# Substitutions in a minibinder against a helix-turn-helix protein

The target is a helix-turn-helix type 11 domain-containing protein from Bacteroidaceae: MTSLSAINYIERINRMYRLIRMENTGSLNELAARLRVSERTVSNYLEELRLMGAEISFSRTRNTYFFGNRFVLYATFEARIDADVLDDSTGHDVCNYNKSLKNI

The starting minibinder has 71 residues: QEFLTISEIAEIMRKMMREYAKRGKVTKEEFEEFKRLYLEFLVAAAEKGKPTKEELQQMREFNEFFQELEQ

Modelled complex:
Amino acid sequence: MTSLSAINYIERINRMYRLIRMENTGSLNELAARLRVSERTVSNYLEELRLMGAEISFSRTRNTYFFGNRFVLYATFEARIDADVLDDSTGHDVCNYNKSLKNI
Amino acid sequence: QEFLTISEIAEIMRKMMREYAKRGKVTKEEFEEFKRLYLEFLVAAAEKGKPTKEELQQMREFNEFFQELEQ
């Protein structure tokens, strides 16, 4: 039905969440280029996280977005997120943290 | 029963929040159920592509509850 649409949205918002949590996003245009989307799309995701209660600021010194509150996205997801997020991460030895889906 | 609307999911979650207000605590099982409902709410909200602004603001209410529980 439309569960693929919901999965896609949740994967994208989680990706944004993780990048901001890791404080390694770059500026708006750099983040958009990294994700291969428009700056408007990145701004939309930032606003959606803010509507969910995130306080997101930009650090000019660290050149990154970061959370200003204890925001946690409590969406455990059943998709194979590790395939999208960490495969080509330069941070080796990434703790095998991934969003495992256990009920499918 | 297993096909809850997004409004029914939110009502269950608010009922759980009201019960917490009375008791001052939740069990581990209740906390896990709230997390499950939270995901179901988000899935239901995103079925049409993305959640509405109103639905995202409802999630803020649920997130604030989680923060209260973790203190």
């Amino acid at each position: 039905m439309t569960s693929l649409s919901a999965i896609n949205y949740i994967e994208r918002i989680n990706r944004m969440y993780r990048l901001i949590r890791m404080e390694n996003t770059g500026s708006l245009n750099e983040l958009a280029a990294r994700l291969r989307v428009s700056e408007r799309t990145v701004s939309n995701y930032l606003e959606e996280l803010r509507l969910m209660g995130a306080e997101i600021s930009f650090s000019r010194t660290r050149n990154t977005y970061f959370f200003g509150n204890r925001f946690v996205l409590y969406a455990t997801f059943e998709a194979r997120i590790d395939a999208d997020v960490l495969d080509d991460s330069t941070g080796h030895d990434v703790c095998n943290y991934n969003k495992s889906l256990k009920n499918i | 029963q297993e096909f809850l609307t997004i409004s029914e999911i939110a009502e269950i979650m608010r009922k759980m929040m009201r019960e917490y207000a009375k008791r001052g605590k939740v069990t581990k099982e209740e906390f896990e159920e709230f997390k499950r409902l939270y995901l179901e709410f988000l899935v239901a909200a995103a079925e049409k592509g993305k959640p509405t602004k109103e639905e995202l603001q409802q999630m803020r209410e649920f997130n604030e509850f989680f923060q209260e529980l973790e203190q």

The site combines target helix residues, including A6, Y9, I10, E48, L51 and M52, with the target's N-terminus and its loop around Y74. The binder meets it mainly through helices 2 and 3. All structures and binding changes here are computed, not measured. Each candidate is compared with the reference, the best design so far.

## L56T

Carrying L56T, the binder is predicted to bind far more weakly than the reference. L56, in helix 3, rests against target E48, L51 and M52, but the candidate has no reliable pose. Threonine is probably too short and polar to cover that patch.

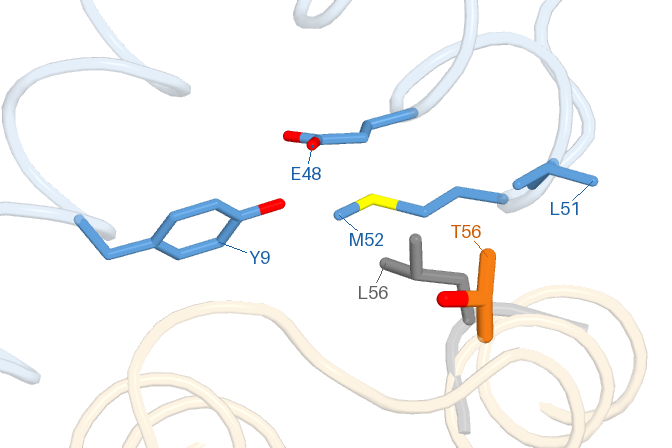
L56T near target E48, L51 and M52, with the old side chain gray, the new one orange and target residues blue. Dashes in these pictures mark polar contacts in a single prediction; some don't hold up in repeat predictions, and the text doesn't count them.

## M59F

Under M59F, predicted affinity goes down. This helix 3 position touches target M52, and the ring also reaches L73. However, the binder shifts, and its N63 trades a backbone hydrogen bond with target M52 for one with V72. Flexible methionine may simply fit better.

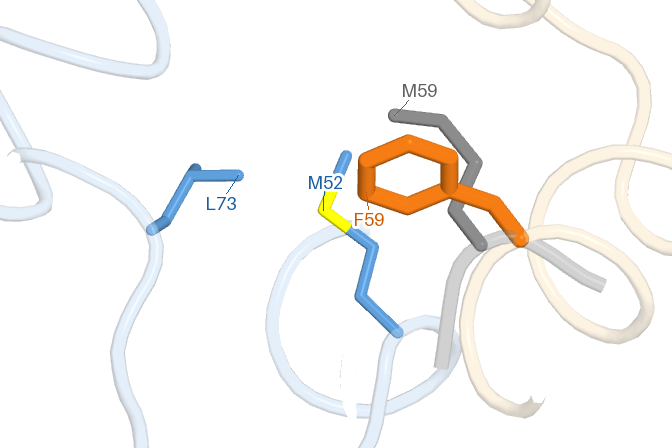
M59F beside target M52 and L73.

## M59K

With M59K, expected affinity is greatly reduced. The contact with target M52 gives way to an uncertain pose. Lysine is flexible too, but its charge probably suits this nonpolar neighbor poorly.

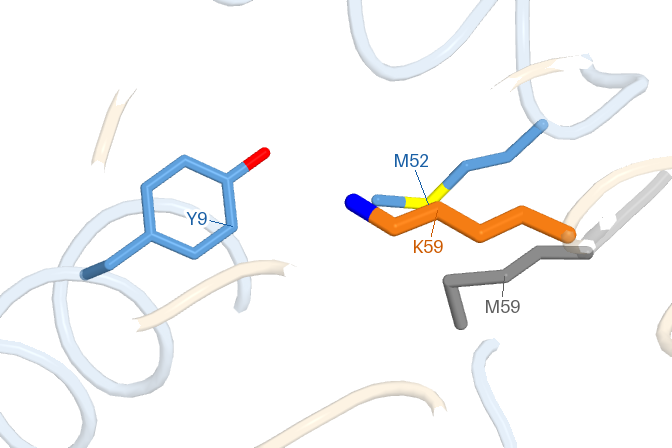
M59K near target Y9 and M52.

## K35R, L42F and E55D

Carrying K35R, L42F and E55D, the binder forms a stronger predicted interaction than the reference. In helix 2, L42 touches target I10, whereas F42 spans Y9, I10, I13, M52 and A75 in a shifted pose. K35 grazes target Y74, while R35 lies against Y97. Position 55, in helix 3, makes no lasting contact either way.

Filling a hydrophobic hollow with the ring is a plausible explanation, but no substitution is tested alone. All three enter the reference.

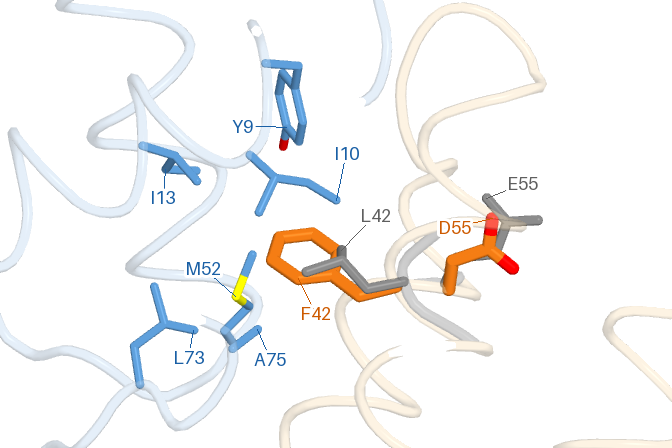
L42F and E55D, with target Y9, I10, I13, M52 and A75.

## F66L

Under F66L, computed affinity goes up. Both side chains pack from helix 3 against target Y74. Binder R35 now joins them there and N63 bonds to the target's V72 backbone, although F42 loses target M52. The smaller leucine may let the target loop settle closer. F66L is kept.

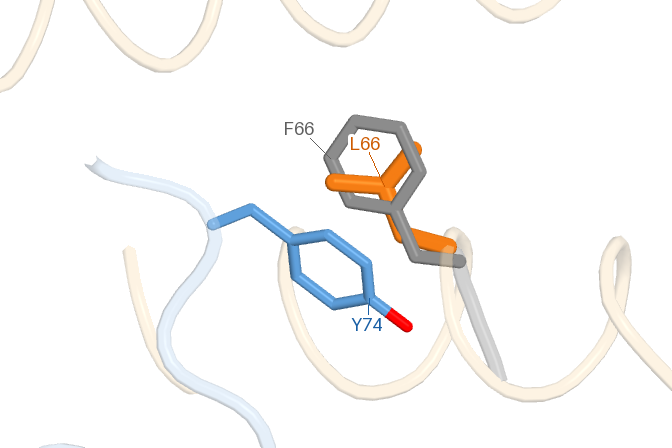
F66L beside target Y74.

## F42M, M59I and E70A

After F42M, M59I and E70A, predicted affinity is reduced. The pose shifts, and M42 retains target A75 but loses Y9, I10 and I13. I59 still touches target M52, while A70, in helix 3, gives up glutamate's hydrogen bond to target Y74. Losing the ring may matter, but the effects are not separated.

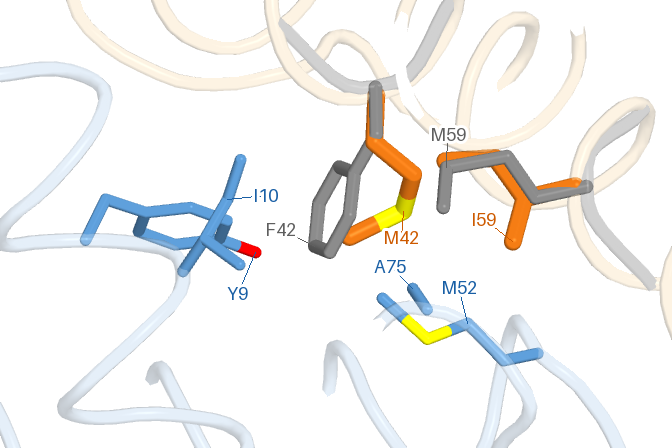
F42M and M59I near target Y9, I10, M52 and A75.

## Y38L

Carrying Y38L, the binder is modelled to bind more tightly than the reference. Leucine keeps tyrosine's contacts from helix 2 to target Y74 and A75. Around it, binder F31 reaches target Y74, N63 bonds to that residue's backbone, and F42 regains target M52. Again, less bulk seems to let neighbors close in. Y38L is carried forward.

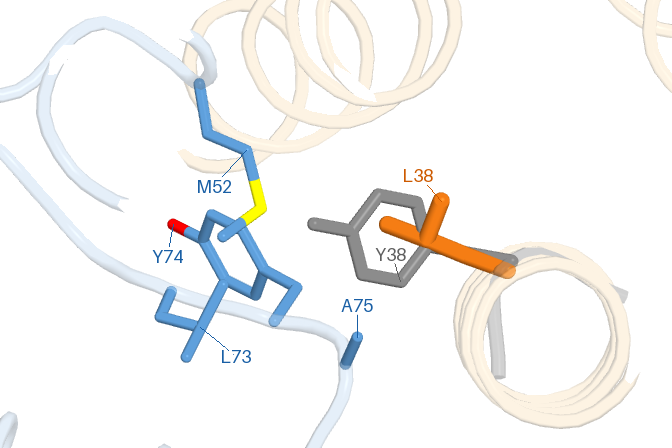
Y38L among target M52, L73, Y74 and A75.

## E32D

Under E32D, predicted affinity holds about steady. The shorter acid, in helix 2, leaves target A79 and only brushes L101, suggesting that the original contact contributes little. The reference keeps E32.

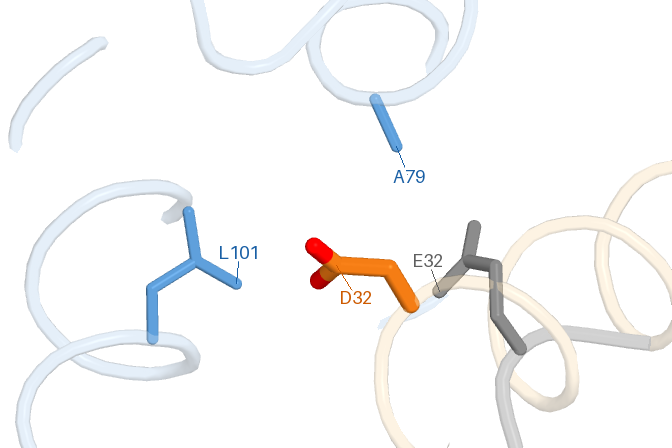
E32D with target A79 and L101.

## F3D

With F3D, expected affinity is essentially unchanged. F3, in a binder loop, hardly touches target M1. Aspartate hydrogen bonds to that residue's backbone, but binder E47 loses contacts with target S3 and A6. These changes may cancel, and F3 stays.

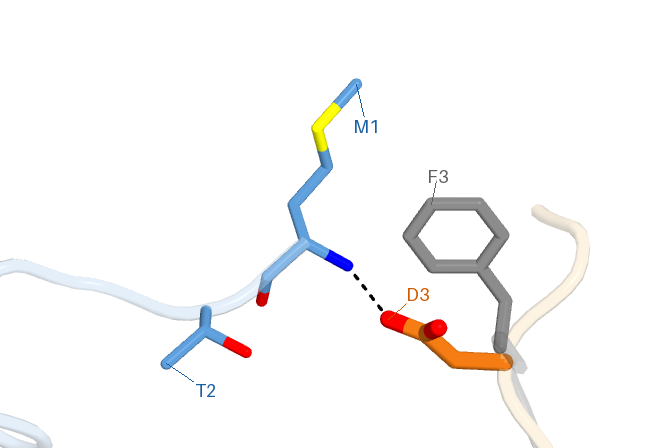
F3D near target M1 and T2.

## K50V

Carrying K50V, the binder roughly matches the reference in predicted strength. Lysine's starting salt bridge with target E48 has already faded, and either side chain in this loop only skims it. Binder A46 gains target I10 without evident benefit, so K50 remains.

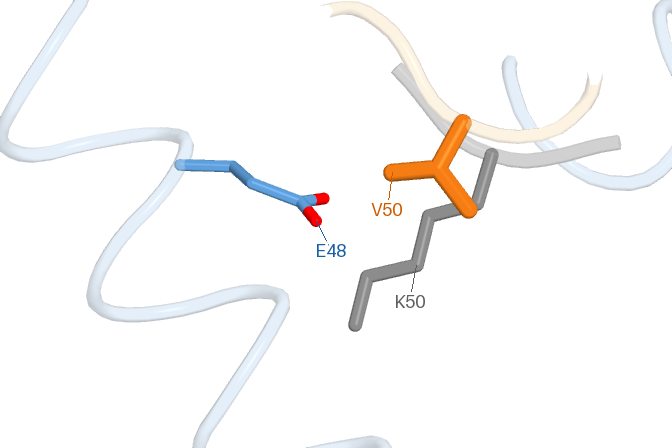
K50V beside target E48.

## E32L, L38K and L56S

Under E32L, L38K and L56S, computed affinity drops sharply. No dependable pose emerges to replace the old contacts with target A79, Y74, A75 and the L51 patch. A charge at 38 and a small polar residue at 56 could each disrupt hydrophobic packing.

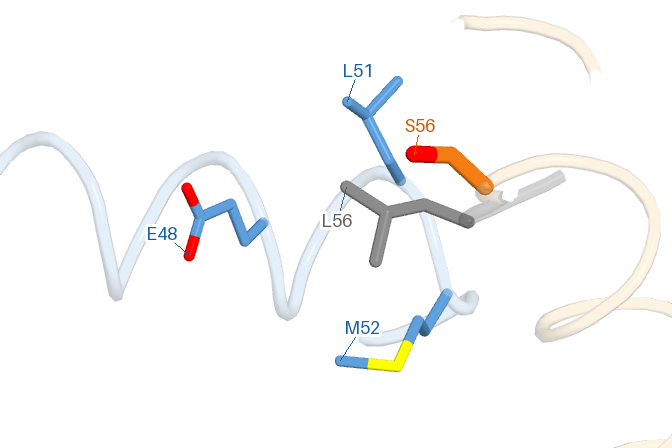
L56S near target E48, L51 and M52.

## E70A

After E70A alone, predicted affinity is about the same. Alanine loses the hydrogen bond and most of the packing with target Y74, so these appear dispensable. That points to F42M or M59I in the earlier combination, although the reference has changed since. E70 is retained.

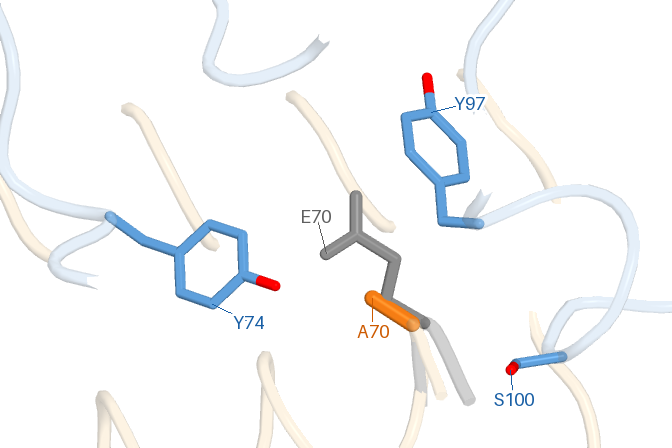
E70A with target Y74, Y97 and S100.

## L38N, F42M and R60K

Carrying L38N, F42M and R60K, the binder forms a weaker predicted interaction than the reference. N38 exchanges packing on target Y74 and A75 for a bond to the Y74 backbone. M42 loses target Y9, I13 and M52, while K60, in helix 3, keeps arginine's contacts with M52 and G53. The pose shifts, and binder F31 and R35 leave target Y74. The new polar contact apparently cannot repay the lost packing.

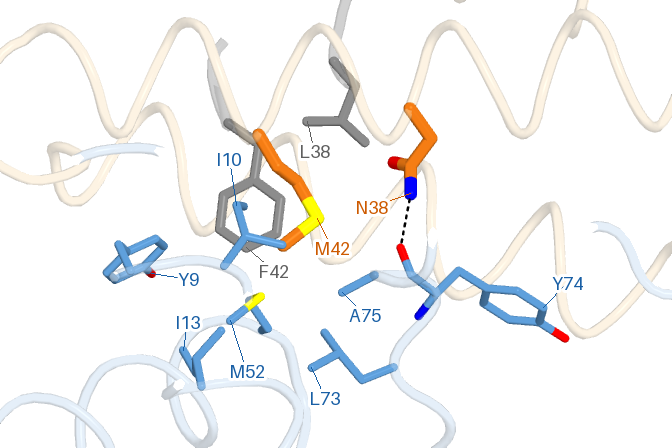
F42M and L38N among target Y9, I10, I13, M52, Y74 and A75.

## F3R, E47H and L66K

Under F3R, E47H and L66K, modelled affinity falls steeply. F3 has little contact to lose, but E47, in helix 2, hydrogen bonds to target T2 and S3, and L66 covers Y74. The candidate's pose is unreliable. Either removing an acid suited to the target's N-terminus or placing a charge against Y74 could be responsible.

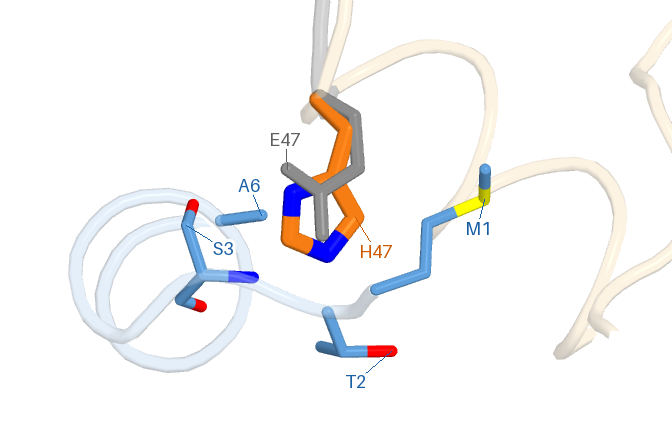
E47H near target M1, T2, S3 and A6.

## L56R

With L56R, predicted affinity is much reduced. Arginine forms a salt bridge with target E48 and still touches L51, but loses M52. The binder shifts, and its R35 and E47 also lose contacts. An ion pair seems a poor replacement for leucine's nonpolar fit.

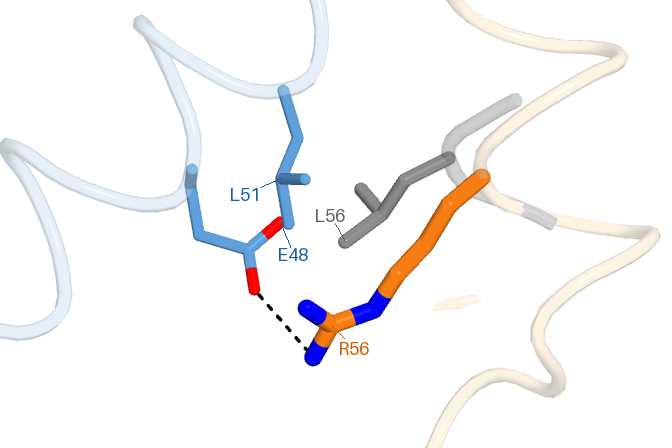
L56R beside target E48 and L51.

## L39W, P51W and E70V

Carrying L39W, P51W and E70V, the binder is expected to bind far more weakly than the reference. In helix 2, W39 adds target I10 and A75 to leucine's T76 and F77. In the loop, W51 adds target E48 and M52 to proline's Y9. V70 loses the bond to target Y74, and binder K53 leaves target L51 as the pose shifts.

The broader contacts do not explain the result. The tryptophans may crowd the interface, or the loop may need proline's rigidity.

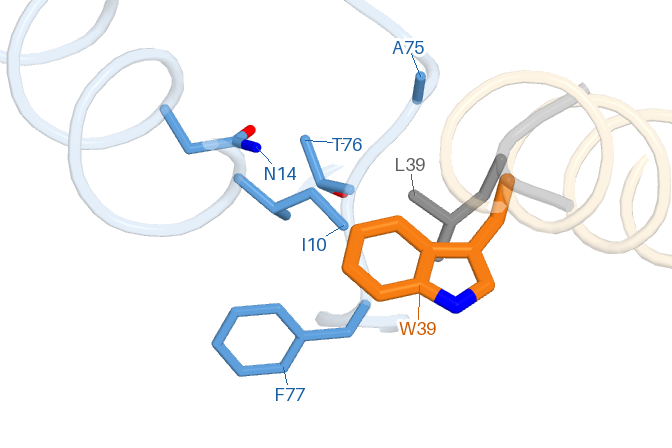
L39W among target I10, A75, T76 and F77.

## F31M

Under F31M, computed affinity stays about level. Methionine packs on target Y74 as the ring does, so this helix 2 position may not need an aromatic residue. Binder R35 loses its bond to the target's Y74 backbone and F42 loses target M52, at no clear cost. F31 stays.

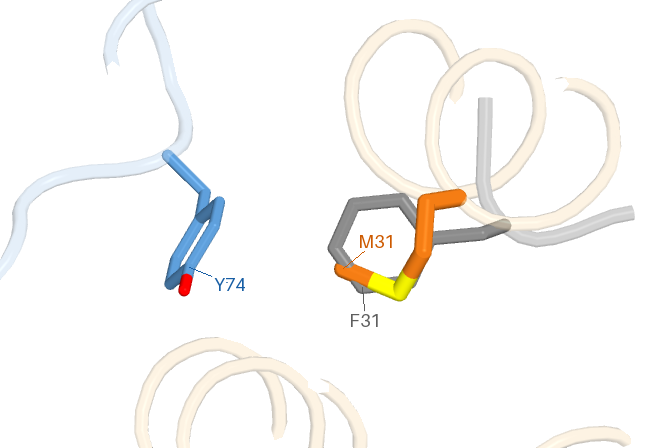
F31M beside target Y74.

## L56Q, N63S and L66K

After L56Q, N63S and L66K, predicted affinity is greatly reduced. The leucines cover the target's L51 patch and Y74, and N63 bonds to its V72 and Y74 backbone. The candidate has no trustworthy pose. Polar replacements for the leucines and a serine too short to reach are all plausible causes.

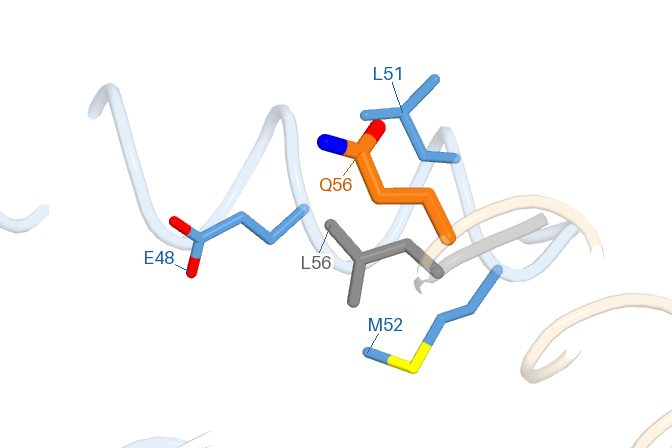
L56Q near target E48, L51 and M52.

## The resulting design

The best design carries K35R, Y38L, L42F, E55D and F66L, and is predicted to bind far better than the start, with a confidently modelled interface: QEFLTISEIAEIMRKMMREYAKRGKVTKEEFEEFRRLLLEFFVAAAEKGKPTKEDLQQMREFNEFLQELEQ

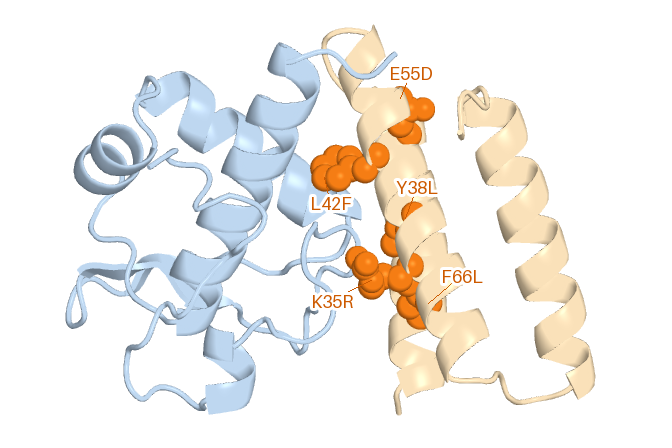
The final complex, with the target pale blue, the binder pale orange and the substituted side chains as orange spheres.

## What this target wants from a binder

The predictions favor well-fitted hydrophobic side chains. Binder L56, against target E48, L51 and M52, has the clearest support, since every polar or charged replacement tried, alone or in combination, fares far worse. Beside it, methionine at 59 is preferred to phenylalanine or lysine. Phenylalanine at 42 appears to suit the hollow around target Y9, I10 and I13, though it is never tested alone. Against target Y74, leucine is favored over the original aromatic residues at 38 and 66.

Binder R35, E47 and N63 supply hydrogen bonds to the target backbone, but their individual value remains uncertain. Positions 3, 31, 32, 50 and 70 each tolerate the single substitution tried. The predictions argue against charge on the hydrophobic patches, tryptophans at 39 and 51 together, and trading close packing for a hydrogen bond or salt bridge.